The starting design was an antibody Fv against an HTH domain-containing protein from Flavobacteriales.

Target: MRIRTIQKLIDLITQENTGNAKKISVLLGISERMVYKYLQILKQDFNAPVVFCRKKNSYVYTEKGNLNLYWQKK

Starting design: VH: EVQLVESGGGLVQPGGSLRLSCAASGFSISSYSIHWVRQSPGKGLEWVARILLIRGITRYADSVKGRFTISADTSKNTAYLQMNSLRAEDTAIYYCSRSDYERMYALDYWGQGTLVTVSS VL: DIQMTQSPILLSASVGDRVTITCRASQDINDFLAWYQQRTNGSPRLLIYSADDLHSGVPSRFSGSRSGTDFTLTISSLQPEDEADYYCQQTGSIPYTFGAGTKVEIK

A model of the two together, with the target as the first chain:
């Protein structure tokens, strides 16, 4: 998992400015398959309430909240 | 070599308690999700619980919520499943296994299993 | 809960045959499906993850594919050591449900 890339995805979702998975793929320079993988990790392990909103043409959060990335020092 | 070894299974009466251990070697449990999966003739393979220490995450199947607790001790490189209020339907072989994000929660190594029998 | 419907329950084939096992998800799980092999008296062993990615150390005669919510495990040329039970598992949402299994027998 690339921390810079997933952080950029988190920021785009927060701004409601992602486009669909194909657009995110182009913006982040990753495959569409990897876009769906990152979205799944956000949902399952970060408890992110992310859905695609057709009206806004963006992934959005359905609840107020913050996502924090961290790593564990050895 | 990656290895997972379950222990603590046995015969217990309904309503009783049992604690399973999953001793890991060849990797650090702090870096992976550790899962418990059980297998019985009646229900086949059934996912039970997952822990990911680095995120502070625990997840449970609805059938065991409130009765089972997954935990881990990094100093012993060991995960645990505390099973309380045991029922006959909890009778199974219990496996521990691990997953990572690269394999999107698929279970890449499994232990040999430990048998739990819940009977009067 | 997402149900995984696996077929056939029992498959009998000869060494060298092409073998196909199917698993259908009750709802969209994207590519988040794994295939496992379990030999008699053994623990499950990962074969395929993410629907079509071959796990390290698994022979190349094993492959996976996806069409919508239908997933297929293929053994291109069945070997004697492939006699086992095979299970699919979805990892798209909790609980991570398994199929009921397919027993593969050598004639």
């Amino acid at each position: 998992m690339r921390i810079r890339t997933i952080q950029k995805l988190i920021d785009l979702i927060t701004q409601e400015n992602t486009g669909n998975a194909k657009k995110i793929s182009v913006l982040l320079g990753i495959s569409e398959r990897m876009v769906y993988k990152y979205l799944q990790i956000l949902k399952q392990d970060f408890n992110a309430p992310v859905v695609f909103c057709r009206k806004k043409n963006s992934y959005v959060y359905t609840e107020k909240g913050n996502l924090n990335l961290y790593w564990q020092k050895k | 070599e990656v290895q997972l070894v379950e222990s603590g299974g046995g015969l217990v009466q309904p309503g009783g308690s049992l604690r399973l251990s999953c001793a890991a070697s060849g990797f650090s449990i702090s870096s992976y999700s550790i899962h418990w999966v059980r297998q019985s003739p009646g229900k086949g393979l059934e996912w039970v619980a997952r822990i990911l220490l680095i995120r502070g995450i625990t997840r449970y199947a609805d059938s065991v919520k409130g009765r089972f607790t997954i935990s881990a001790d990094t100093s012993k490189n060991t995960a645990y499943l505390q099973m309380n209020s045991l029922r006959a339907e909890d009778t199974a072989i219990y496996y521990c296994s691990r997953s990572d994000y690269e394999r999107m929660y698929a279970l890449d190594y499994w232990g040999q299993g430990t048998l739990v029998t819940v009977s009067s | 809960d997402i149900q995984m419907t696996q077929s056939p329950i029992l498959l009998s084939a000869s060494v060298g045959d092409r073998v196909t096992i199917t698993c259908r998800a009750s709802q969209d799980i994207n590519d988040f499906l794994a295939w496992y092999q379990q030999r008699t008296n053994g623990s499950p062993r990962l074969l395929i993850y993410s629907a079509d990615d071959l796990h390290s150390g698994v022979p190349s005669r094993f492959s996976g594919s996806r069409s919508g919510t239908d997933f297929t495990l293929t053994i291109s040329s069945l070997q004697p050591e492939d006699e086992a039970d095979y299970y699919c598992q979805q990892t798209g949402s909790i609980p991570y449900t398994f199929g009921a299994g397919t027993k593969v027998e050598i004639k």

All structures and effects on binding were computed, not measured. Numbering is sequential along each chain; HC and LC mark the antibody's heavy and light chains, and unprefixed residues belong to the target.

The Fv sat along a largely helical stretch from Arg33 to Phe46. At one end, LC Asp31, LC Asp52 and LC Asp53 formed salt bridges with Arg33. In the middle, LC Asn30, LC Phe32 and HC Met104 together covered Tyr36, Lys37, Gln40 and Ile41. Further along, CDR-L3 hydrogen-bonded to Gln44, while Asp45 paired with HC Arg50 and accepted hydrogen bonds from HC Tyr101 and HC Tyr105. This design was the first template, the running best from which each mutant was made and against which it was judged.

With LC Tyr96→Arg, the modelled interface deteriorated sharply. The CDR-L3 tyrosine had rested against Gln44 and hydrogen-bonded to it. The mutant could not be placed reliably, suggesting that a flexible, charged chain was a poor substitute for the ring.

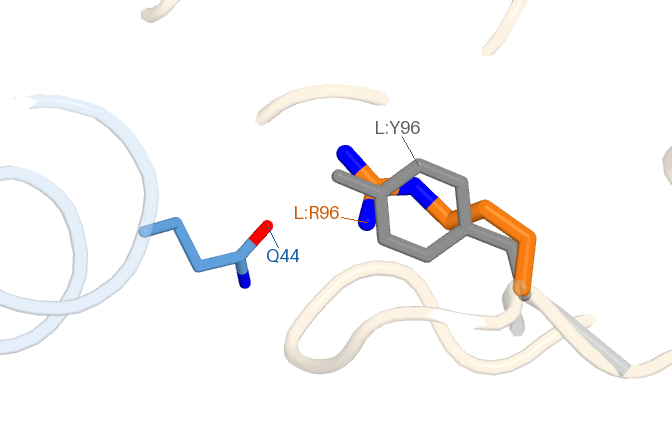
LC Tyr96→Arg is overlaid on the template pose near Gln44, with the old side chain gray, the new one orange and the target blue. Here and below, any dashes link polar atoms that lie close in one sampled model; only those that persist from model to model count as bonds in the text.

HC Tyr101→Leu with LC Asp53→Ile also made the modelled interface much worse. The CDR-H3 tyrosine had touched Met1, Ile41 and Asp45, and the CDR-L2 aspartate had paired with Arg33. No dependable pose emerged, and either loss could have been responsible.

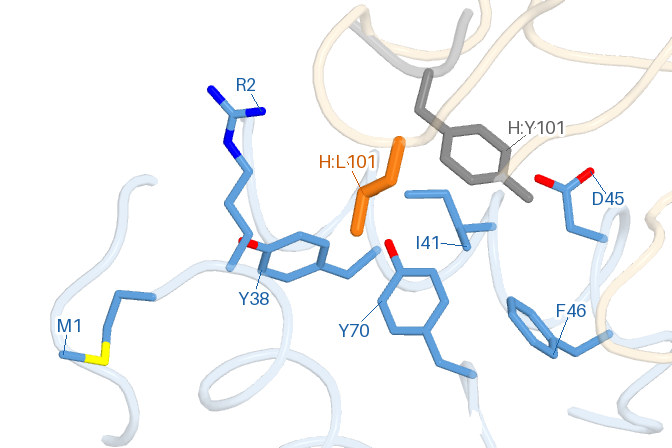
HC Tyr101→Leu is shown with nearby target residues, including Met1, Ile41 and Asp45.

The modelled interface deteriorated with HC Ile54→Leu and HC Arg55→Trp in CDR-H2. The leucine only grazed Asp45, from a position previously without steady contact. The tryptophan bonded to the Asp45 backbone, replacing the arginine's contacts with Phe46 and the Asn68 backbone. Neighbouring contacts shifted too, and the loss of the HC Arg50 salt bridge may have outweighed the new packing.

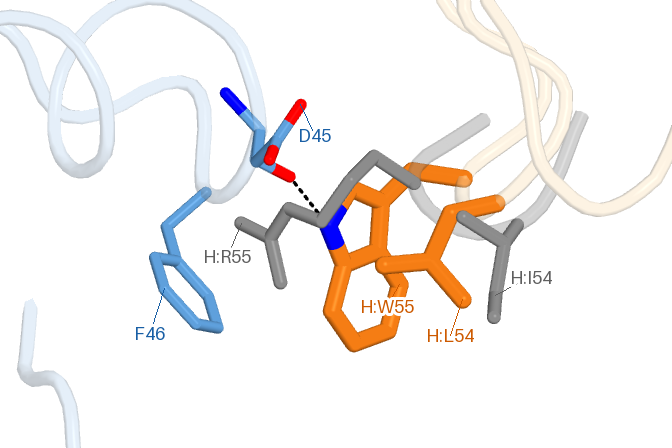
HC Ile54→Leu and HC Arg55→Trp appear beside Asp45 and Phe46, with the template overlaid on the new pose.

HC Ile57→Arg worsened the modelled interface. The isoleucine had lain against Asp45, whereas the arginine lay against Asn47. HC Arg50 again lost its salt bridge, perhaps because another positive charge unsettled an already arginine-rich CDR-H2.

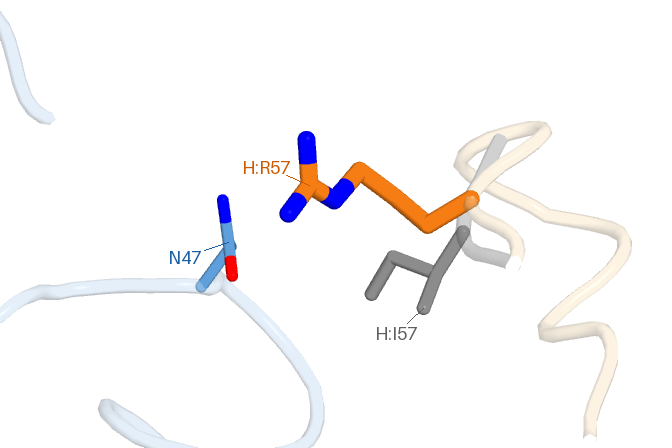
HC Ile57→Arg appears beside Asn47, with the template overlaid on the new pose.

HC Tyr105→Pro brought a large deterioration in the modelled interface. This CDR-H3 tyrosine had covered Gln44 and Asp45 while hydrogen-bonding to the latter. Proline lacks both aromatic ring and hydroxyl and may have distorted the loop, though the pose was too uncertain to tell.

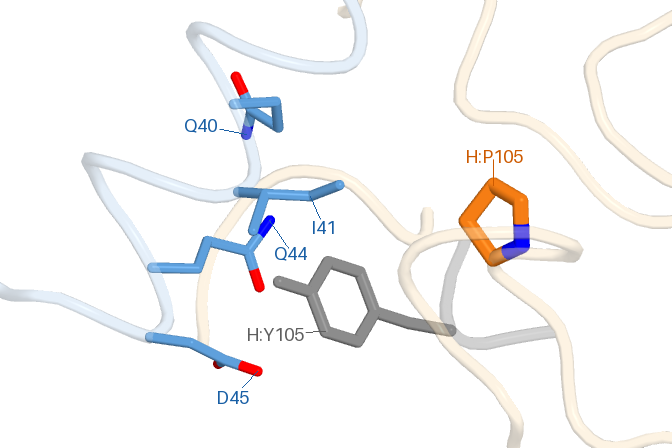
HC Tyr105→Pro is overlaid on the template pose near Gln40, Ile41, Gln44 and Asp45.

When HC Tyr105→His was combined with LC Asn30→Asp, the modelled interface deteriorated severely, leaving no credible pose. The shorter histidine might not have reached Asp45, and the aspartate added charge where the CDR-L1 asparagine had touched Tyr36. Their effects could not be separated.

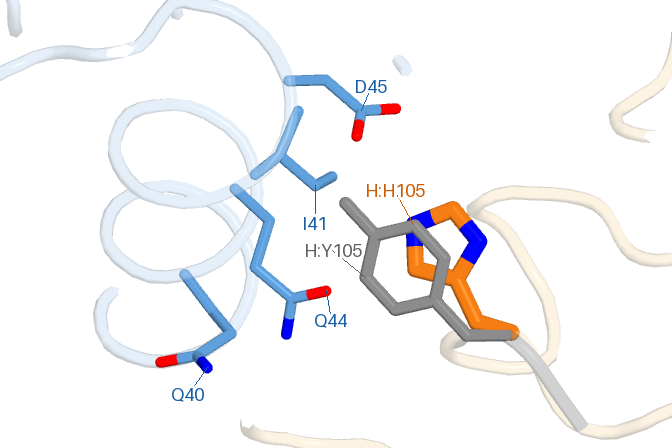
HC Tyr105→His is overlaid on the template pose near Gln40, Ile41, Gln44 and Asp45.

The mutant carrying LC Asp31→Glu and LC Phe32→Asn had a far poorer modelled interface. In CDR-L1, it lengthened an acidic partner of Arg33 and removed a ring that had spanned Tyr36, Lys37 and Gln40. Lost packing was a plausible cause, but there was no reliable structure to inspect.

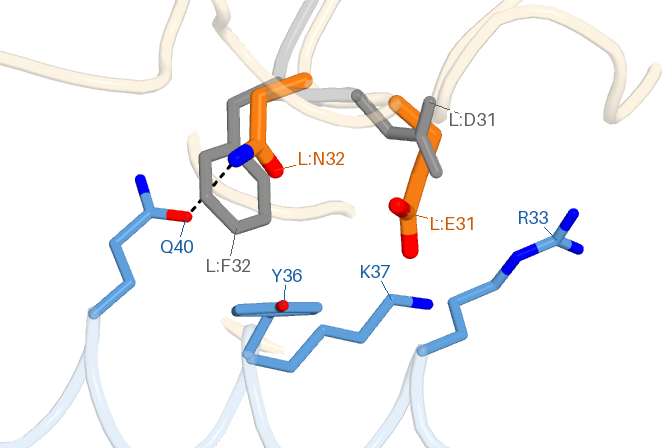
LC Asp31→Glu and LC Phe32→Asn are shown with Arg33, Tyr36, Lys37 and Gln40.

With HC Tyr101→Leu alone, the modelled interface deteriorated steeply and the pose was again uncertain. This mutation was therefore damaging even with LC Asp53 intact. Leucine probably could not span Met1 and Ile41 as the broad aromatic ring had.

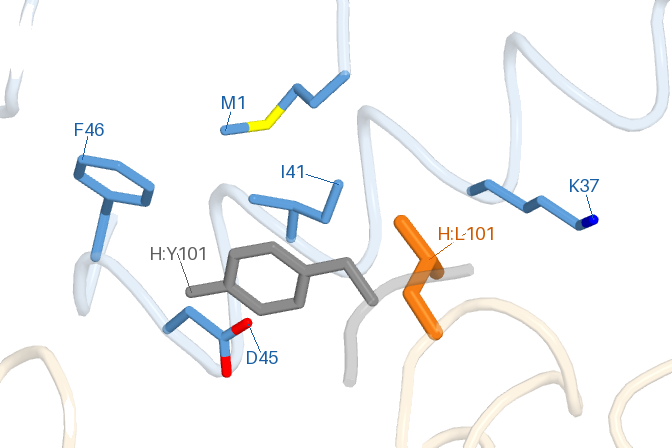
HC Tyr101→Leu is shown among Met1, Lys37, Ile41, Asp45 and Phe46.

Pairing HC Tyr105→Phe with LC Gly92→Arg greatly worsened the modelled interface. The first removed the hydroxyl directed at Asp45; the second put a long cation where the glycine backbone had bonded to Gln40 and Gln44. Either might explain why the Fv found no convincing placement.

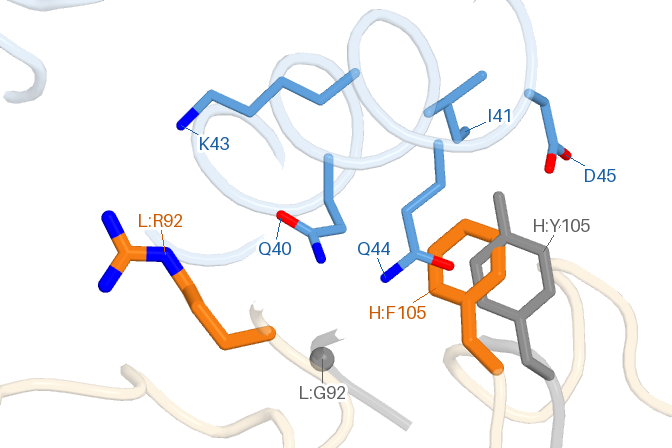
HC Tyr105→Phe and LC Gly92→Arg are shown with Gln40, Ile41, Lys43, Gln44 and Asp45.

The modelled interface deteriorated with HC Leu52→Phe and LC Thr91→Trp. The phenylalanine pressed against Asp45, which the leucine had only brushed, and the tryptophan's backbone bonded to Gln40 as well as the original partner, Gln44. Further hydrogen bonds appeared elsewhere, so the contacts did not explain the decline.

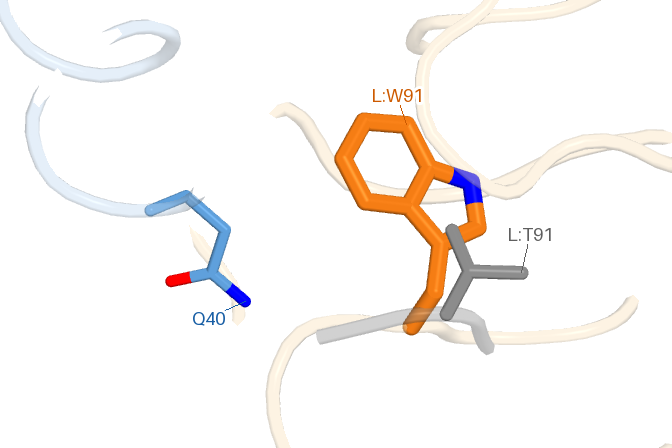
LC Thr91→Trp is shown beside Gln40.

HC Leu52→Phe by itself left the modelled interface essentially unchanged. The ring again met Asp45 and HC Ile57 gained packing, but HC Tyr101 let go of Asp45, apparently an even trade. This implicated the bulky LC Trp91 in the preceding decline, at least in that combination.

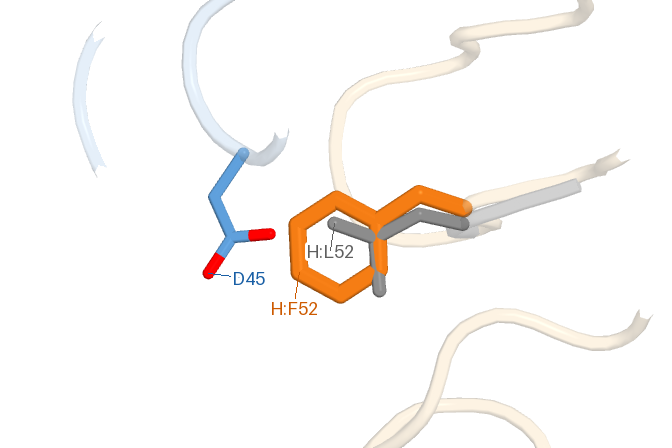
HC Leu52→Phe appears beside Asp45, with the template overlaid on the new pose.

With LC Thr91→Ser and LC Gly92→Phe, the modelled interface improved, and this mutant became the template. The serine kept the backbone bond to Gln44, while the phenylalanine exchanged glycine's backbone bonds for packing against Gln40. HC Arg50 replaced HC Arg59 in bonding to the Gln44 backbone, HC Leu52 settled against Asp45, HC Ile57 reached Phe46, and HC Tyr101 released Asp45. A small residue beside a new aromatic surface may have suited CDR-L3, but neither mutation was tested alone.

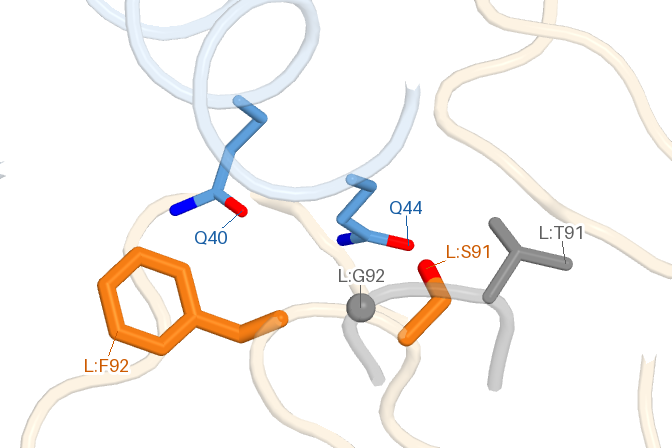
LC Thr91→Ser and LC Gly92→Phe are shown with Gln40 and Gln44.

On this template, HC Ile57→Leu made the modelled interface deteriorate. Leucine retained contact with Phe46 and Asn47 but not Asp45, and the HC Arg50 salt bridge disappeared. Arginine at this position had cost the same bridge, suggesting that isoleucine's β-branched shape helped hold Asp45 in place.

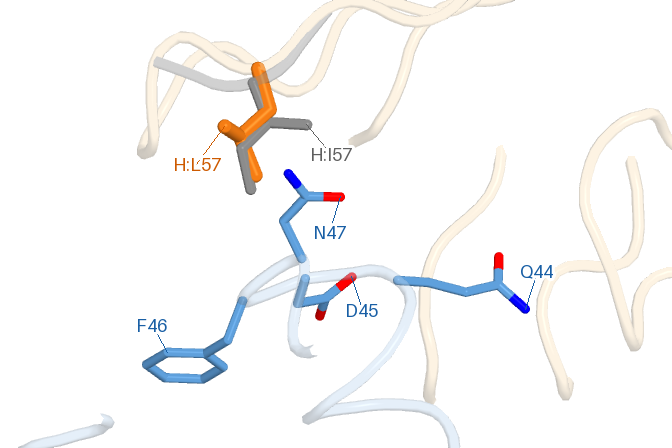
HC Ile57→Leu is shown with Gln44, Asp45, Phe46 and Asn47.

HC Arg55→Trp, now alone, gave a poorer modelled interface. Like the arginine in this template, tryptophan touched Phe46 and bonded to the Asp45 backbone. Although HC Tyr101 gained a bond to the Met1 backbone, HC Ile57 left Phe46 and HC Arg50 lost its salt bridge. The indole probably disturbed its neighbours.

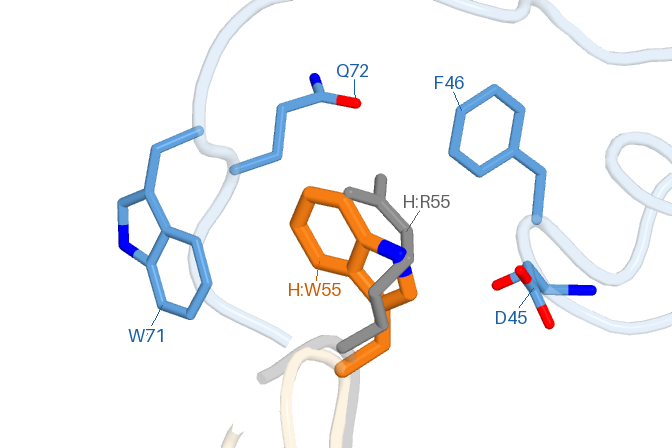
HC Arg55→Trp is shown with Asp45, Phe46, Trp71 and Gln72.

The modelled interface improved with HC Thr58→Ile and HC Met104→Phe, and both were carried forward. HC position 58 made no lasting target contact before or after. The phenylalanine lay against Arg33 and Lys37, as the template's methionine had, and LC Ser50 gained a hydrogen bond to Arg33. A flat ring may have covered the aliphatic stems of those basic residues better, though an indirect contribution from HC Ile58 remained possible.

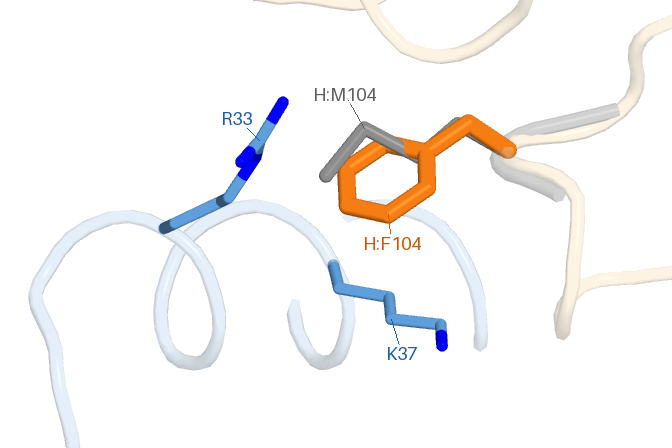
HC Met104→Phe is shown with Arg33 and Lys37.

LC Asn30→His improved the modelled interface and joined the template. Both side chains rested on Tyr36, so the contacts alone did not account for the gain. The imidazole may have offered the tyrosine ring a better surface than the amide did.

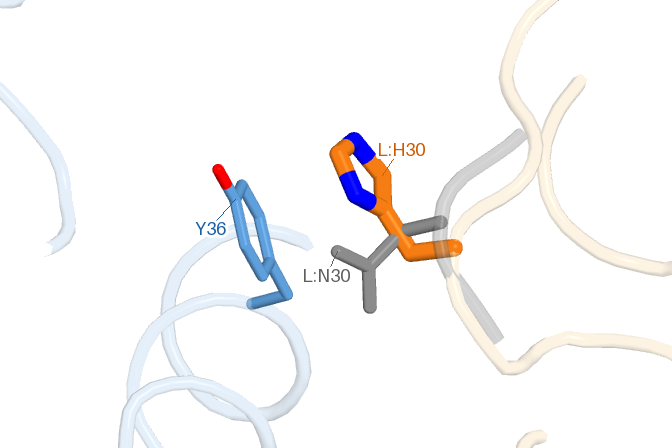
LC Asn30→His is shown beside Tyr36.

With HC Leu52→Arg and the reversion HC Phe104→Met, the modelled interface deteriorated. The arginine replaced packing against Asp45 with a salt bridge, and the methionine still touched Arg33 and Lys37, but HC Arg55 lost its bond to the Asp45 backbone. Crowded positive charges, the missing ring, or both could have outweighed the new bridge.

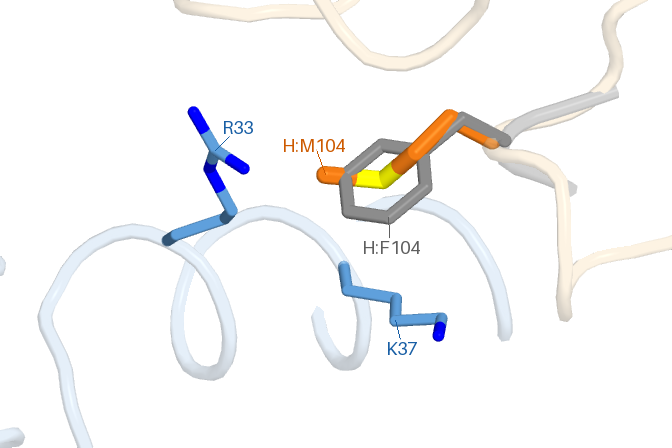
HC Phe104→Met is shown with Arg33 and Lys37.

The best design overall carried HC Thr58→Ile, HC Met104→Phe, LC Asn30→His, LC Thr91→Ser and LC Gly92→Phe. Its modelled interface was far better than the starting one and was predicted with confidence.

Final design: VH: EVQLVESGGGLVQPGGSLRLSCAASGFSISSYSIHWVRQSPGKGLEWVARILLIRGIIRYADSVKGRFTISADTSKNTAYLQMNSLRAEDTAIYYCSRSDYERFYALDYWGQGTLVTVSS VL: DIQMTQSPILLSASVGDRVTITCRASQDIHDFLAWYQQRTNGSPRLLIYSADDLHSGVPSRFSGSRSGTDFTLTISSLQPEDEADYYCQQSFSIPYTFGAGTKVEIK

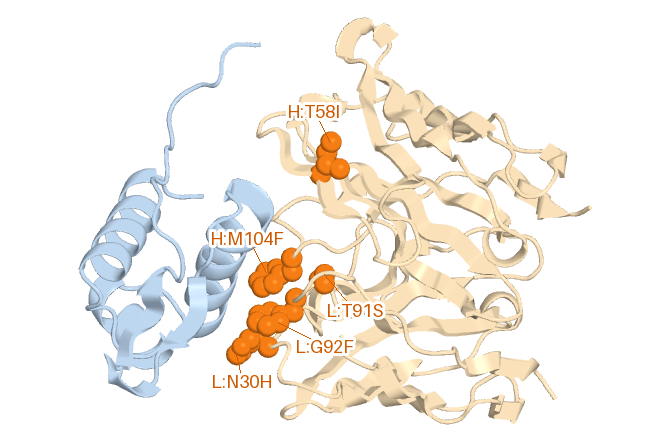
The final complex is shown with the target pale blue, the binder pale orange and side chains differing from the start as orange spheres.

For this target, the predictions favored complementary charges at both ends of the site, with aromatic packing between. Arg33 took the acidic LC Asp31, LC Asp52 and LC Asp53, Lys37 paired with HC Glu102, and Asp45 with HC Arg50. Rings covered the intervening surface: LC His30 and LC Phe32 at Tyr36, HC Phe104 at Arg33 and Lys37, LC Phe92 at Gln40, and HC Tyr101 at Met1 and Ile41. LC Tyr96 and HC Tyr105 combined packing with hydrogen bonds to Gln44 and Asp45, respectively.

The predictions also favored a small residue at LC position 91 and keeping HC Arg55 and HC Ile57, whose replacement always cost the HC Arg50 salt bridge. They argued against exchanging the interface tyrosines for nonaromatic residues, and against assuming that an extra ring or salt bridge would help when it disturbed the network around Asp45.